Target: DUF4402 domain-containing protein, from Bacteria (possibly one domain of it)
Target sequence: MRTKMKATLKTTAILAMSLILTSNIFAQSSANASATVTANLKKGLSMSAIDPSIDFGEIILTAGSAQTNSVATNVGAKFEVIGHPGKAVNVSFANAALDNNAWVLANGGSTGSLTFVPSVEQTGGNSSYAGASAVTSGNSINLVNNSGDGYLYLWVGGSIAIASNQAHGDYSGTFSVTVAY
Starting binder sequence: NESVTITFEFVYRLSSDGTLRPLRRQRVTIERNDDDDGSSSTTTITIYRDEDGDEEVVEVEEEE

A model of the two together, with the target as the first chain:
Amino acid sequence: MRTKMKATLKTTAILAMSLILTSNIFAQSSANASATVTANLKKGLSMSAIDPSIDFGEIILTAGSAQTNSVATNVGAKFEVIGHPGKAVNVSFANAALDNNAWVLANGGSTGSLTFVPSVEQTGGNSSYAGASAVTSGNSINLVNNSGDGYLYLWVGGSIAIASNQAHGDYSGTFSVTVAY
Amino acid sequence: NESVTITFEFVYRLSSDGTLRPLRRQRVTIERNDDDDGSSSTTTITIYRDEDGDEEVVEVEEEE
Repeated sequence: MRTKMKATLKTTAILAMSLILTSNIFAQSSANASATVTANLKKGLSMSAIDPSIDFGEIILTAGSAQTNSVATNVGAKFEVIGHPGKAVNVSFANAALDNNAWVLANGGSTGSLTFVPSVEQTGGNSSYAGASAVTSGNSINLVNNSGDGYLYLWVGGSIAIASNQAHGDYSGTFSVTVAY
Repeated sequence: NESVTITFEFVYRLSSDGTLRPLRRQRVTIERNDDDDGSSSTTTITIYRDEDGDEEVVEVEEEE
């Protein structure tokens, strides 16, 4: 009995495909109307990376000297935020600690810490670095209308202070930026 | 509540010769959460840097 039902279902699927073809005019109209309603009802918040890298490159330390190395925001990471036009978003971030603790556990040596101090700027709906303004963590920023979508461009750089006697090894940590309605 | 979070994974090596450099692999994760639909998505961008200084971006996108 179940085998006959499976065979019947396969035959039904073939007939359904034929019916879909004969209703193309009807389905086309429905699809267009449905797509329009979906586009108007939901402007979900999204972000994409235009340039995901905050690249300090290779830093050659001067023996016995502390130094601070920076990535300017205009050459740091760049992100495009898309959402509801004119709606405010909150942008939040904090310093990030990097440590060599895992490396020292595996290889010996002395533990150390580095602090990444973020620098965040925004250019509103402008995808070019022009008229950039600083973002303080917790700021509320309105998305800029462009053709029915709200835009915000974020530029992310920062600095790392390196001690004169910084411990050797592999330093790791995470830094986060959150954008929320 | 709807939010998007970018997470940068920093991995640097400080060598005994006094050189601080990024390791070959860096990762940036973009996570979107939408409580209205119960949907979420994650995009992972991995950046490779070899000894010659060449960079290669590898993007892995995951969606639920």

Every structure and binding outcome below is computed from modelled complexes of target and binder; none has been measured.

Round 1: I6V

Could you tell me whether the I6V variant, on the binder's first strand, loses or gains affinity relative to the starting design?

Prediction: It gains affinity, by a plain margin. Ile6 rests against target Met47 and Phe79, and its backbone hydrogen-bonds with target Val177. Val6 keeps all of that and adds side-chain contact with Val177. A likely reason is that the slightly smaller, still greasy side chain fits this spot better. The working design now carries I6V.

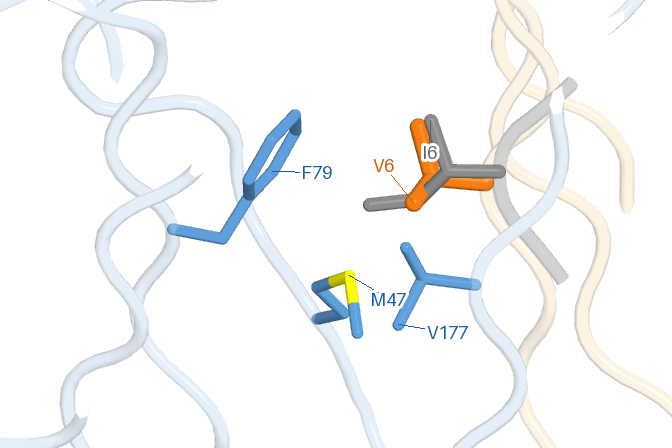
Close-up of I6V, with the old side chain in gray, the new one in orange and target residues Met47, Phe79 and Val177 in blue. Dashes in these pictures mark polar contacts in a single prediction; only those that persist from model to model count as bonds in the text.

Round 2: E59D

If E59D were made on the binder's fifth strand, would you call the result a stronger or weaker binder?

Prediction: Neither; it is comparable to before. Glu59 has no lasting contact with the target, and Asp59 finds none either. The substitution also keeps the negative charge, so little changes that the target could sense. The working design stays as it was.

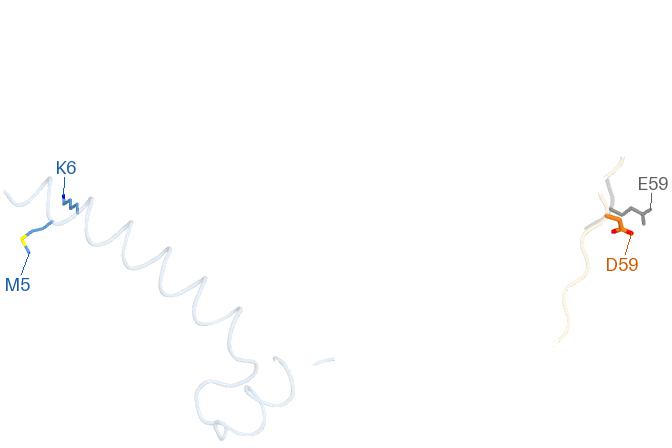
Close-up of E59D, with target residues Met5 and Lys6.

Round 3: T5H

Should T5H, on the first strand, go into the affinity-maturation round?

Prediction: No; it seems to undermine binding badly. Thr5 hydrogen-bonds to target Thr178, and His5 does the same, so that bond cannot explain the drop. The changes are next door: binder Val6 no longer touches target Val177, and binder Ile30 loses target Phe79. Histidine's greater bulk may disturb these neighbours, though that is an inference. T5H is not carried forward.

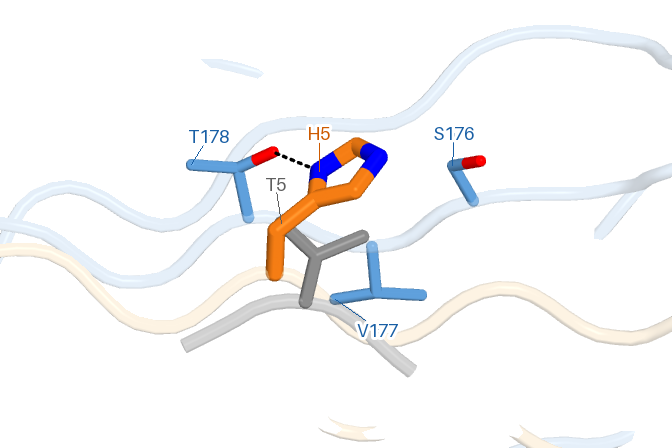
Close-up of T5H, with target residues Ser176, Val177 and Thr178.

Round 4: L20Q

Comment on whether L20Q, on the second strand, favours or disfavours binding to the target.

Prediction: It disfavours binding. Leu20 lies against target Ile59 and Ile162, and its backbone hydrogen-bonds with Ile59. Gln20 keeps the backbone bond and the Ile59 contact but swaps Ile162 for target Leu61. The neighbours shift too: binder Arg21 loses its salt bridge with target Glu58, while binder Tyr12 gains a hydrogen bond to target Asn69. The loss probably reflects a polar side chain placed among greasy ones. The working design keeps Leu20.

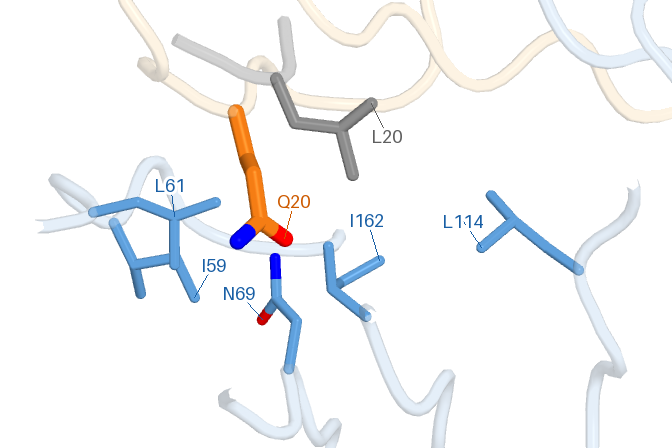
Close-up of L20Q, with target residues Ile59, Leu61, Asn69, Leu114 and Ile162.

Round 5: F10W + V28L

Evaluate how F10W + V28L, on the first and third strands, affects this binder compared with the working design.

Prediction: It probably matches the working design. Trp10 touches the same target residues as Phe10 did: Ile54, Leu98, Phe116 and Phe175, with the backbone bond to Gly173 intact. Leu28 keeps Val28's contact with target Pro52 and reaches Phe79 as well. Against that, Arg21 loses its salt bridge with target Glu58, and Val6 loses Val177. Gains and losses may cancel, but the pair cannot be split into separate effects. Neither substitution is kept.

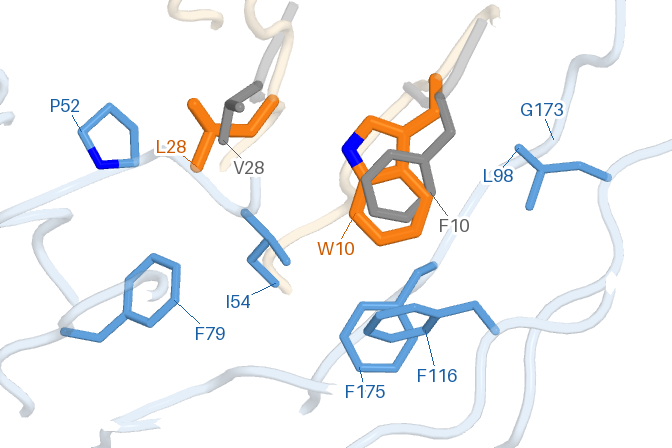
Close-up of F10W + V28L, with target residues Pro52, Ile54, Phe79, Leu98, Phe116, Gly173 and Phe175.

Round 6: F10W + R13K

Would F10W + R13K, both on the first strand, lose or gain affinity relative to the working design?

Prediction: It loses affinity. Trp10 again reproduces the contacts of Phe10. Arg13, however, forms a salt bridge with target Asp170, whereas Lys13 only grazes Asp170 and Gly169. The weakened charge pairing is the likelier cause, since F10W came through the previous round without harm, but there it had a different partner. The working design keeps Phe10 and Arg13.

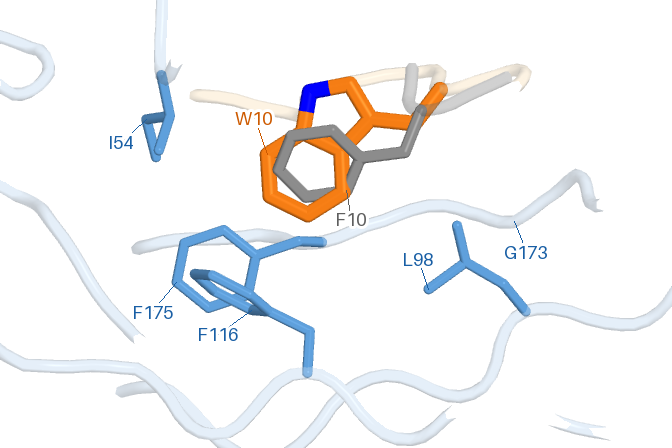
Close-up of F10W from this pair, with target residues Ile54, Leu98, Phe116, Gly173 and Phe175.

Round 7: F8V

If F8V were made on the first strand, would the result be a stronger or weaker binder?

Prediction: Weaker, and by a large margin. Phe8 nestles among target Ile54, Ala77, Phe79 and Phe175, and its backbone hydrogen-bonds with Phe175. Val8 keeps only the backbone bond. The probable reason is size: valine is too small to fill the space the aromatic ring occupied. Phe8 stays in the working design.

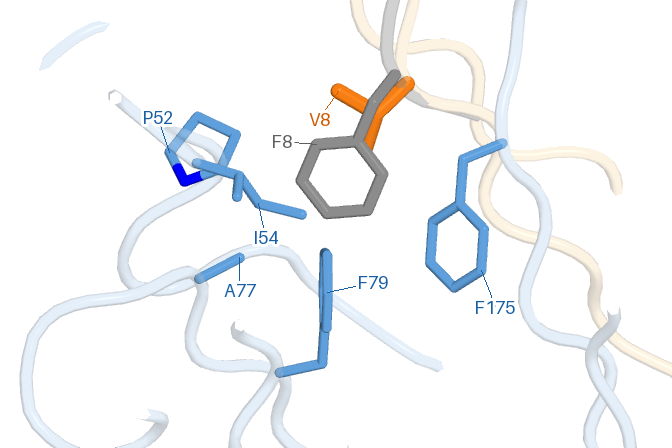
Close-up of F8V, with target residues Pro52, Ile54, Ala77, Phe79 and Phe175.

Round 8: E2Q + V11R

Should E2Q + V11R, both on the first strand, go into the affinity-maturation round?

Prediction: Yes; together they seem to boost binding. Gln2 keeps Glu2's hydrogen bond to the backbone of target Leu45, its backbone bond with Tyr181 and its contact with the Tyr181 side chain, while giving up side-chain contact with Gly44 and Leu45. Arg11, like Val11, makes only marginal contact with target Tyr171 and Ser172. These contacts do not explain the gain, and nothing shows which substitution supplies it. Both join I6V in the working design.

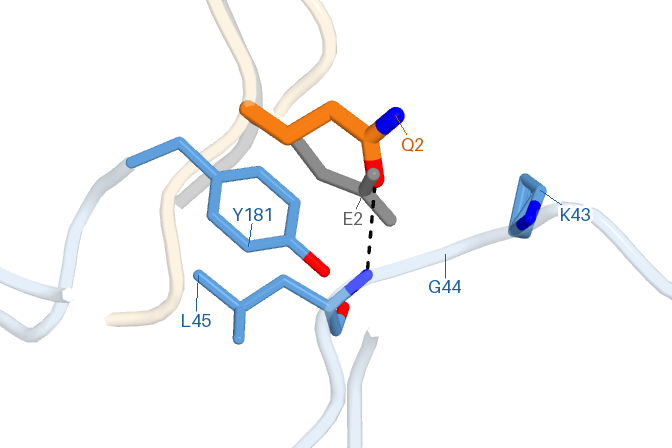
Close-up of E2Q from this pair, with target residues Lys43, Gly44, Leu45 and Tyr181.

Round 9: N1H

Comment on whether N1H, in the loop at the binder's start, favours or disfavours binding.

Prediction: It does neither. Asn1 has no stable contact with the target, and His1 manages only a fleeting one with Ala180 and Tyr181. So slight a touch probably adds little. The working design keeps Asn1.

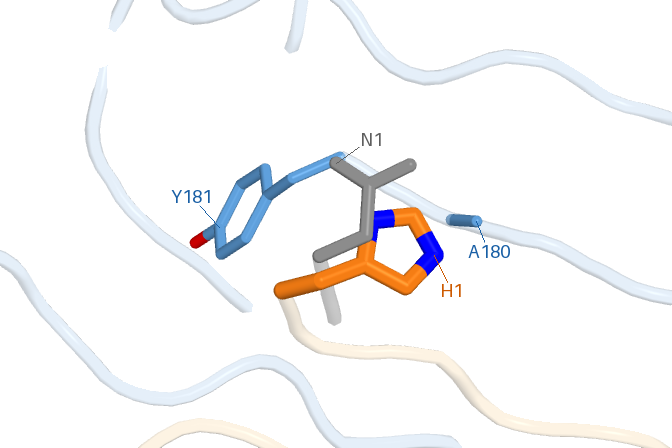
Close-up of N1H, with target residues Ala180 and Tyr181.

Round 10: E55I

Evaluate how E55I, in a binder loop, affects this binder compared with the working design.

Prediction: It probably outperforms the working design. Glu55 hydrogen-bonds to target Ser53 but also sits close to target Asp55, which is negatively charged too. Ile55 gives up the hydrogen bond and has only slight contact with Ser53. Relief from the repulsion between like charges may outweigh the lost bond. E55I is carried forward.

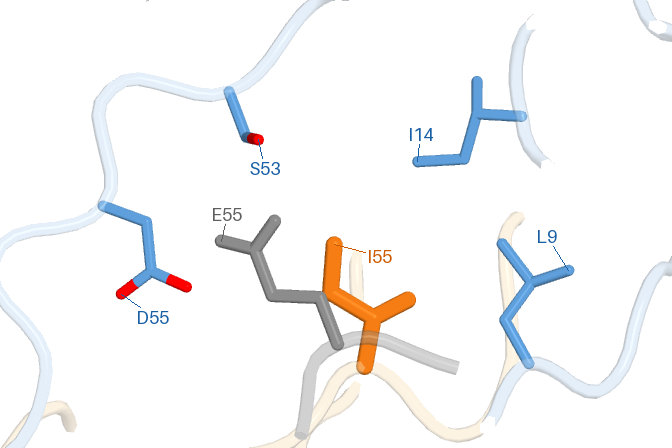
Close-up of E55I, with target residues Leu9, Ile14, Ser53 and Asp55.

Round 11: F8Y

Does the F8Y variant, on the first strand, lose or gain affinity relative to the working design?

Prediction: It loses affinity, heavily. Tyr8 keeps Phe8's contacts with target Ile54, Phe79 and Phe175, and even gains a hydrogen bond to the backbone of target Pro52. It gives up Ala77, while binder Val28 loses Pro52 and binder Ile30 loses Met47. The likely problem is a polar hydroxyl in a mostly greasy setting. The working design keeps Phe8.

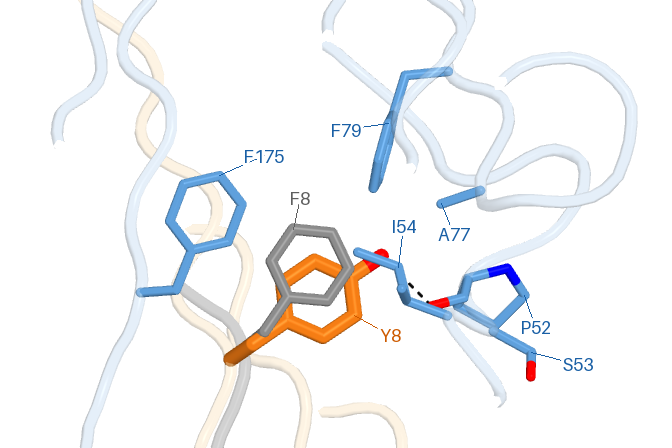
Close-up of F8Y, with target residues Pro52, Ser53, Ile54, Ala77, Phe79 and Phe175.

Round 12: S3T + F8Y

If S3T + F8Y were made, both on the first strand, would you call the result a stronger or weaker binder?

Prediction: Weaker, though the drop is less severe than for F8Y alone. Thr3 touches target Ala180 just as Ser3 did, and Tyr8 shows the same contacts as in the previous round. S3T may therefore soften the damage, but the contacts do not show how. Neither substitution is adopted.

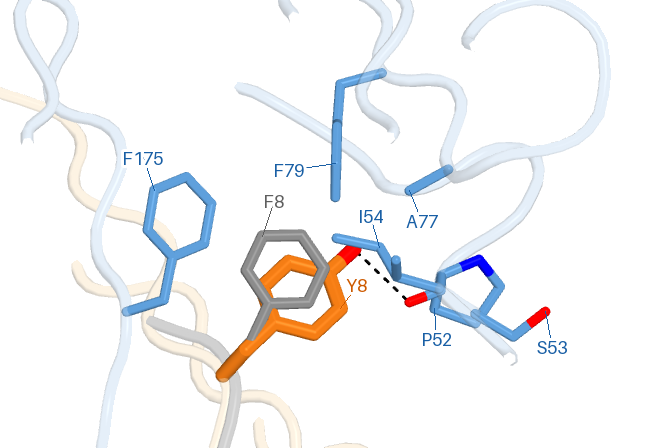
Close-up of F8Y from this pair, with target residues Pro52, Ser53, Ile54, Ala77, Phe79 and Phe175.

Round 13: V60E

Should V60E, on the fifth strand, go into the affinity-maturation round?

Prediction: No; it seems to undermine binding. The backbone of Val60 hydrogen-bonds with target Lys4. With Glu60 that bond disappears, and the new side chain only skims target Lys10. The opposite charges of Glu60 and Lys10 apparently do not make up for the lost backbone bond. Val60 stays.

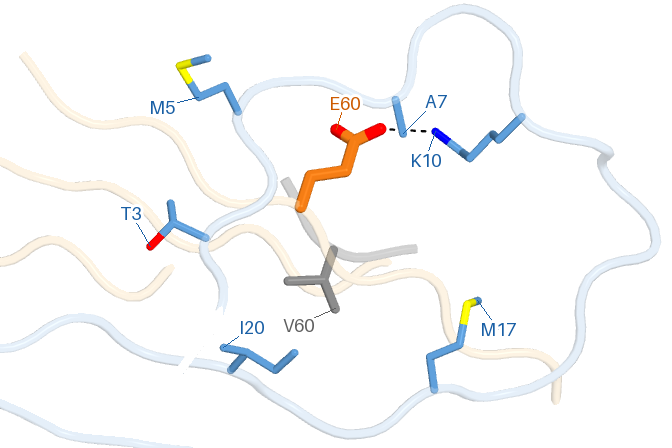
Close-up of V60E, with target residues Thr3, Met5, Ala7, Lys10, Met17 and Ile20.

Round 14: F8I + F10P

Comment on whether F8I + F10P, on the first strand, favours or disfavours binding.

Prediction: It strongly disfavours binding. Ile8 keeps Phe79 but loses Ile54, Ala77 and Phe175 as side-chain partners, picking up Pro52. Pro10 keeps Leu98 and Phe175 but loses Ile54 and Phe116. Both backbone bonds survive, yet the binder's modelled placement shifts. Losing two aromatic rings at once is a plausible cause, though the pair does not show which loss matters more. Both phenylalanines remain.

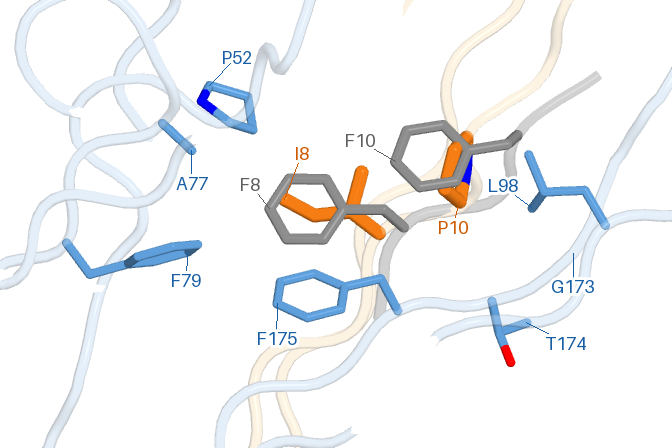
Close-up of F8I + F10P, with target residues Pro52, Ala77, Phe79, Leu98, Gly173, Thr174 and Phe175.

Round 15: R21K

Evaluate how R21K, on the second strand, affects this binder compared with the working design.

Prediction: It probably matches the working design. Arg21 forms a salt bridge with target Glu58; Lys21 has only light contact with Glu58 and Gly57. Lysine keeps the positive charge, which may be enough here. Arg21 is retained.

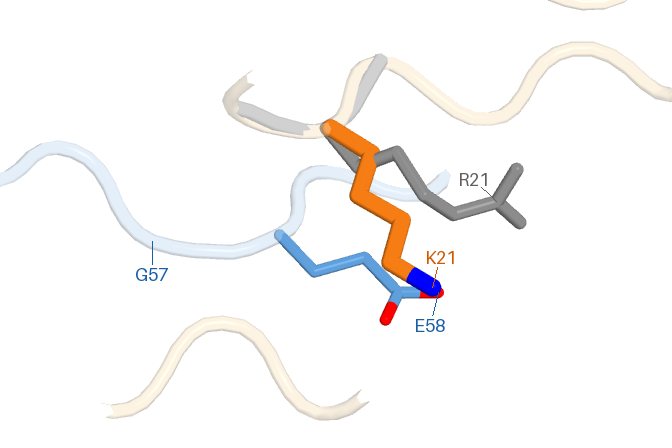
Close-up of R21K, with target residues Gly57 and Glu58.

The final design

The overall best is the starting design plus I6V, E2Q, V11R and E55I, and it is predicted to bind far better than the start.

Final binder sequence: NQSVTVTFEFRYRLSSDGTLRPLRRQRVTIERNDDDDGSSSTTTITIYRDEDGDIEVVEVEEEE

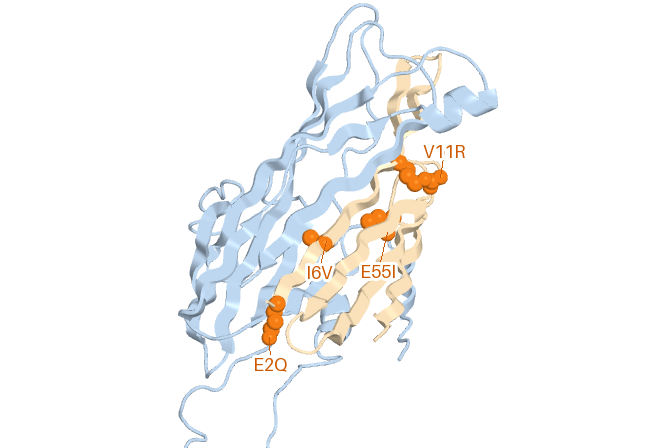
The whole final complex, with the target in pale blue, the binder in pale orange and the side chains that differ from the start as orange spheres.

What this target wants from a binder

The predictions favor a first strand that pairs backbone to backbone with the target and points greasy side chains at it. Position 8 is the most demanding: Phe is preferred, and Val, Tyr and an Ile tested alongside F10P all fare worse. Position 10 appears to accept Phe or Trp, though Trp was tried only in pairs. Position 6 suits Val better than Ile, position 5 favors Thr over His, and position 20 wants a greasy Leu rather than Gln.

Around the target's acidic residues, positive charge looks useful. Arg13 faces Asp170 and is probably worth keeping, though its replacement by Lys was tested only with F10W. Arg21 faces Glu58, where Lys seems to serve equally well. A negative side chain near target Asp55 is best avoided, as E55I suggests. At position 60, Val is favored over Glu, apparently for the backbone bond to Lys4.

E2Q + V11R is worth keeping as a pair, with the credit unresolved. Positions 1 and 59 barely meet the target, and the substitutions tried there change little.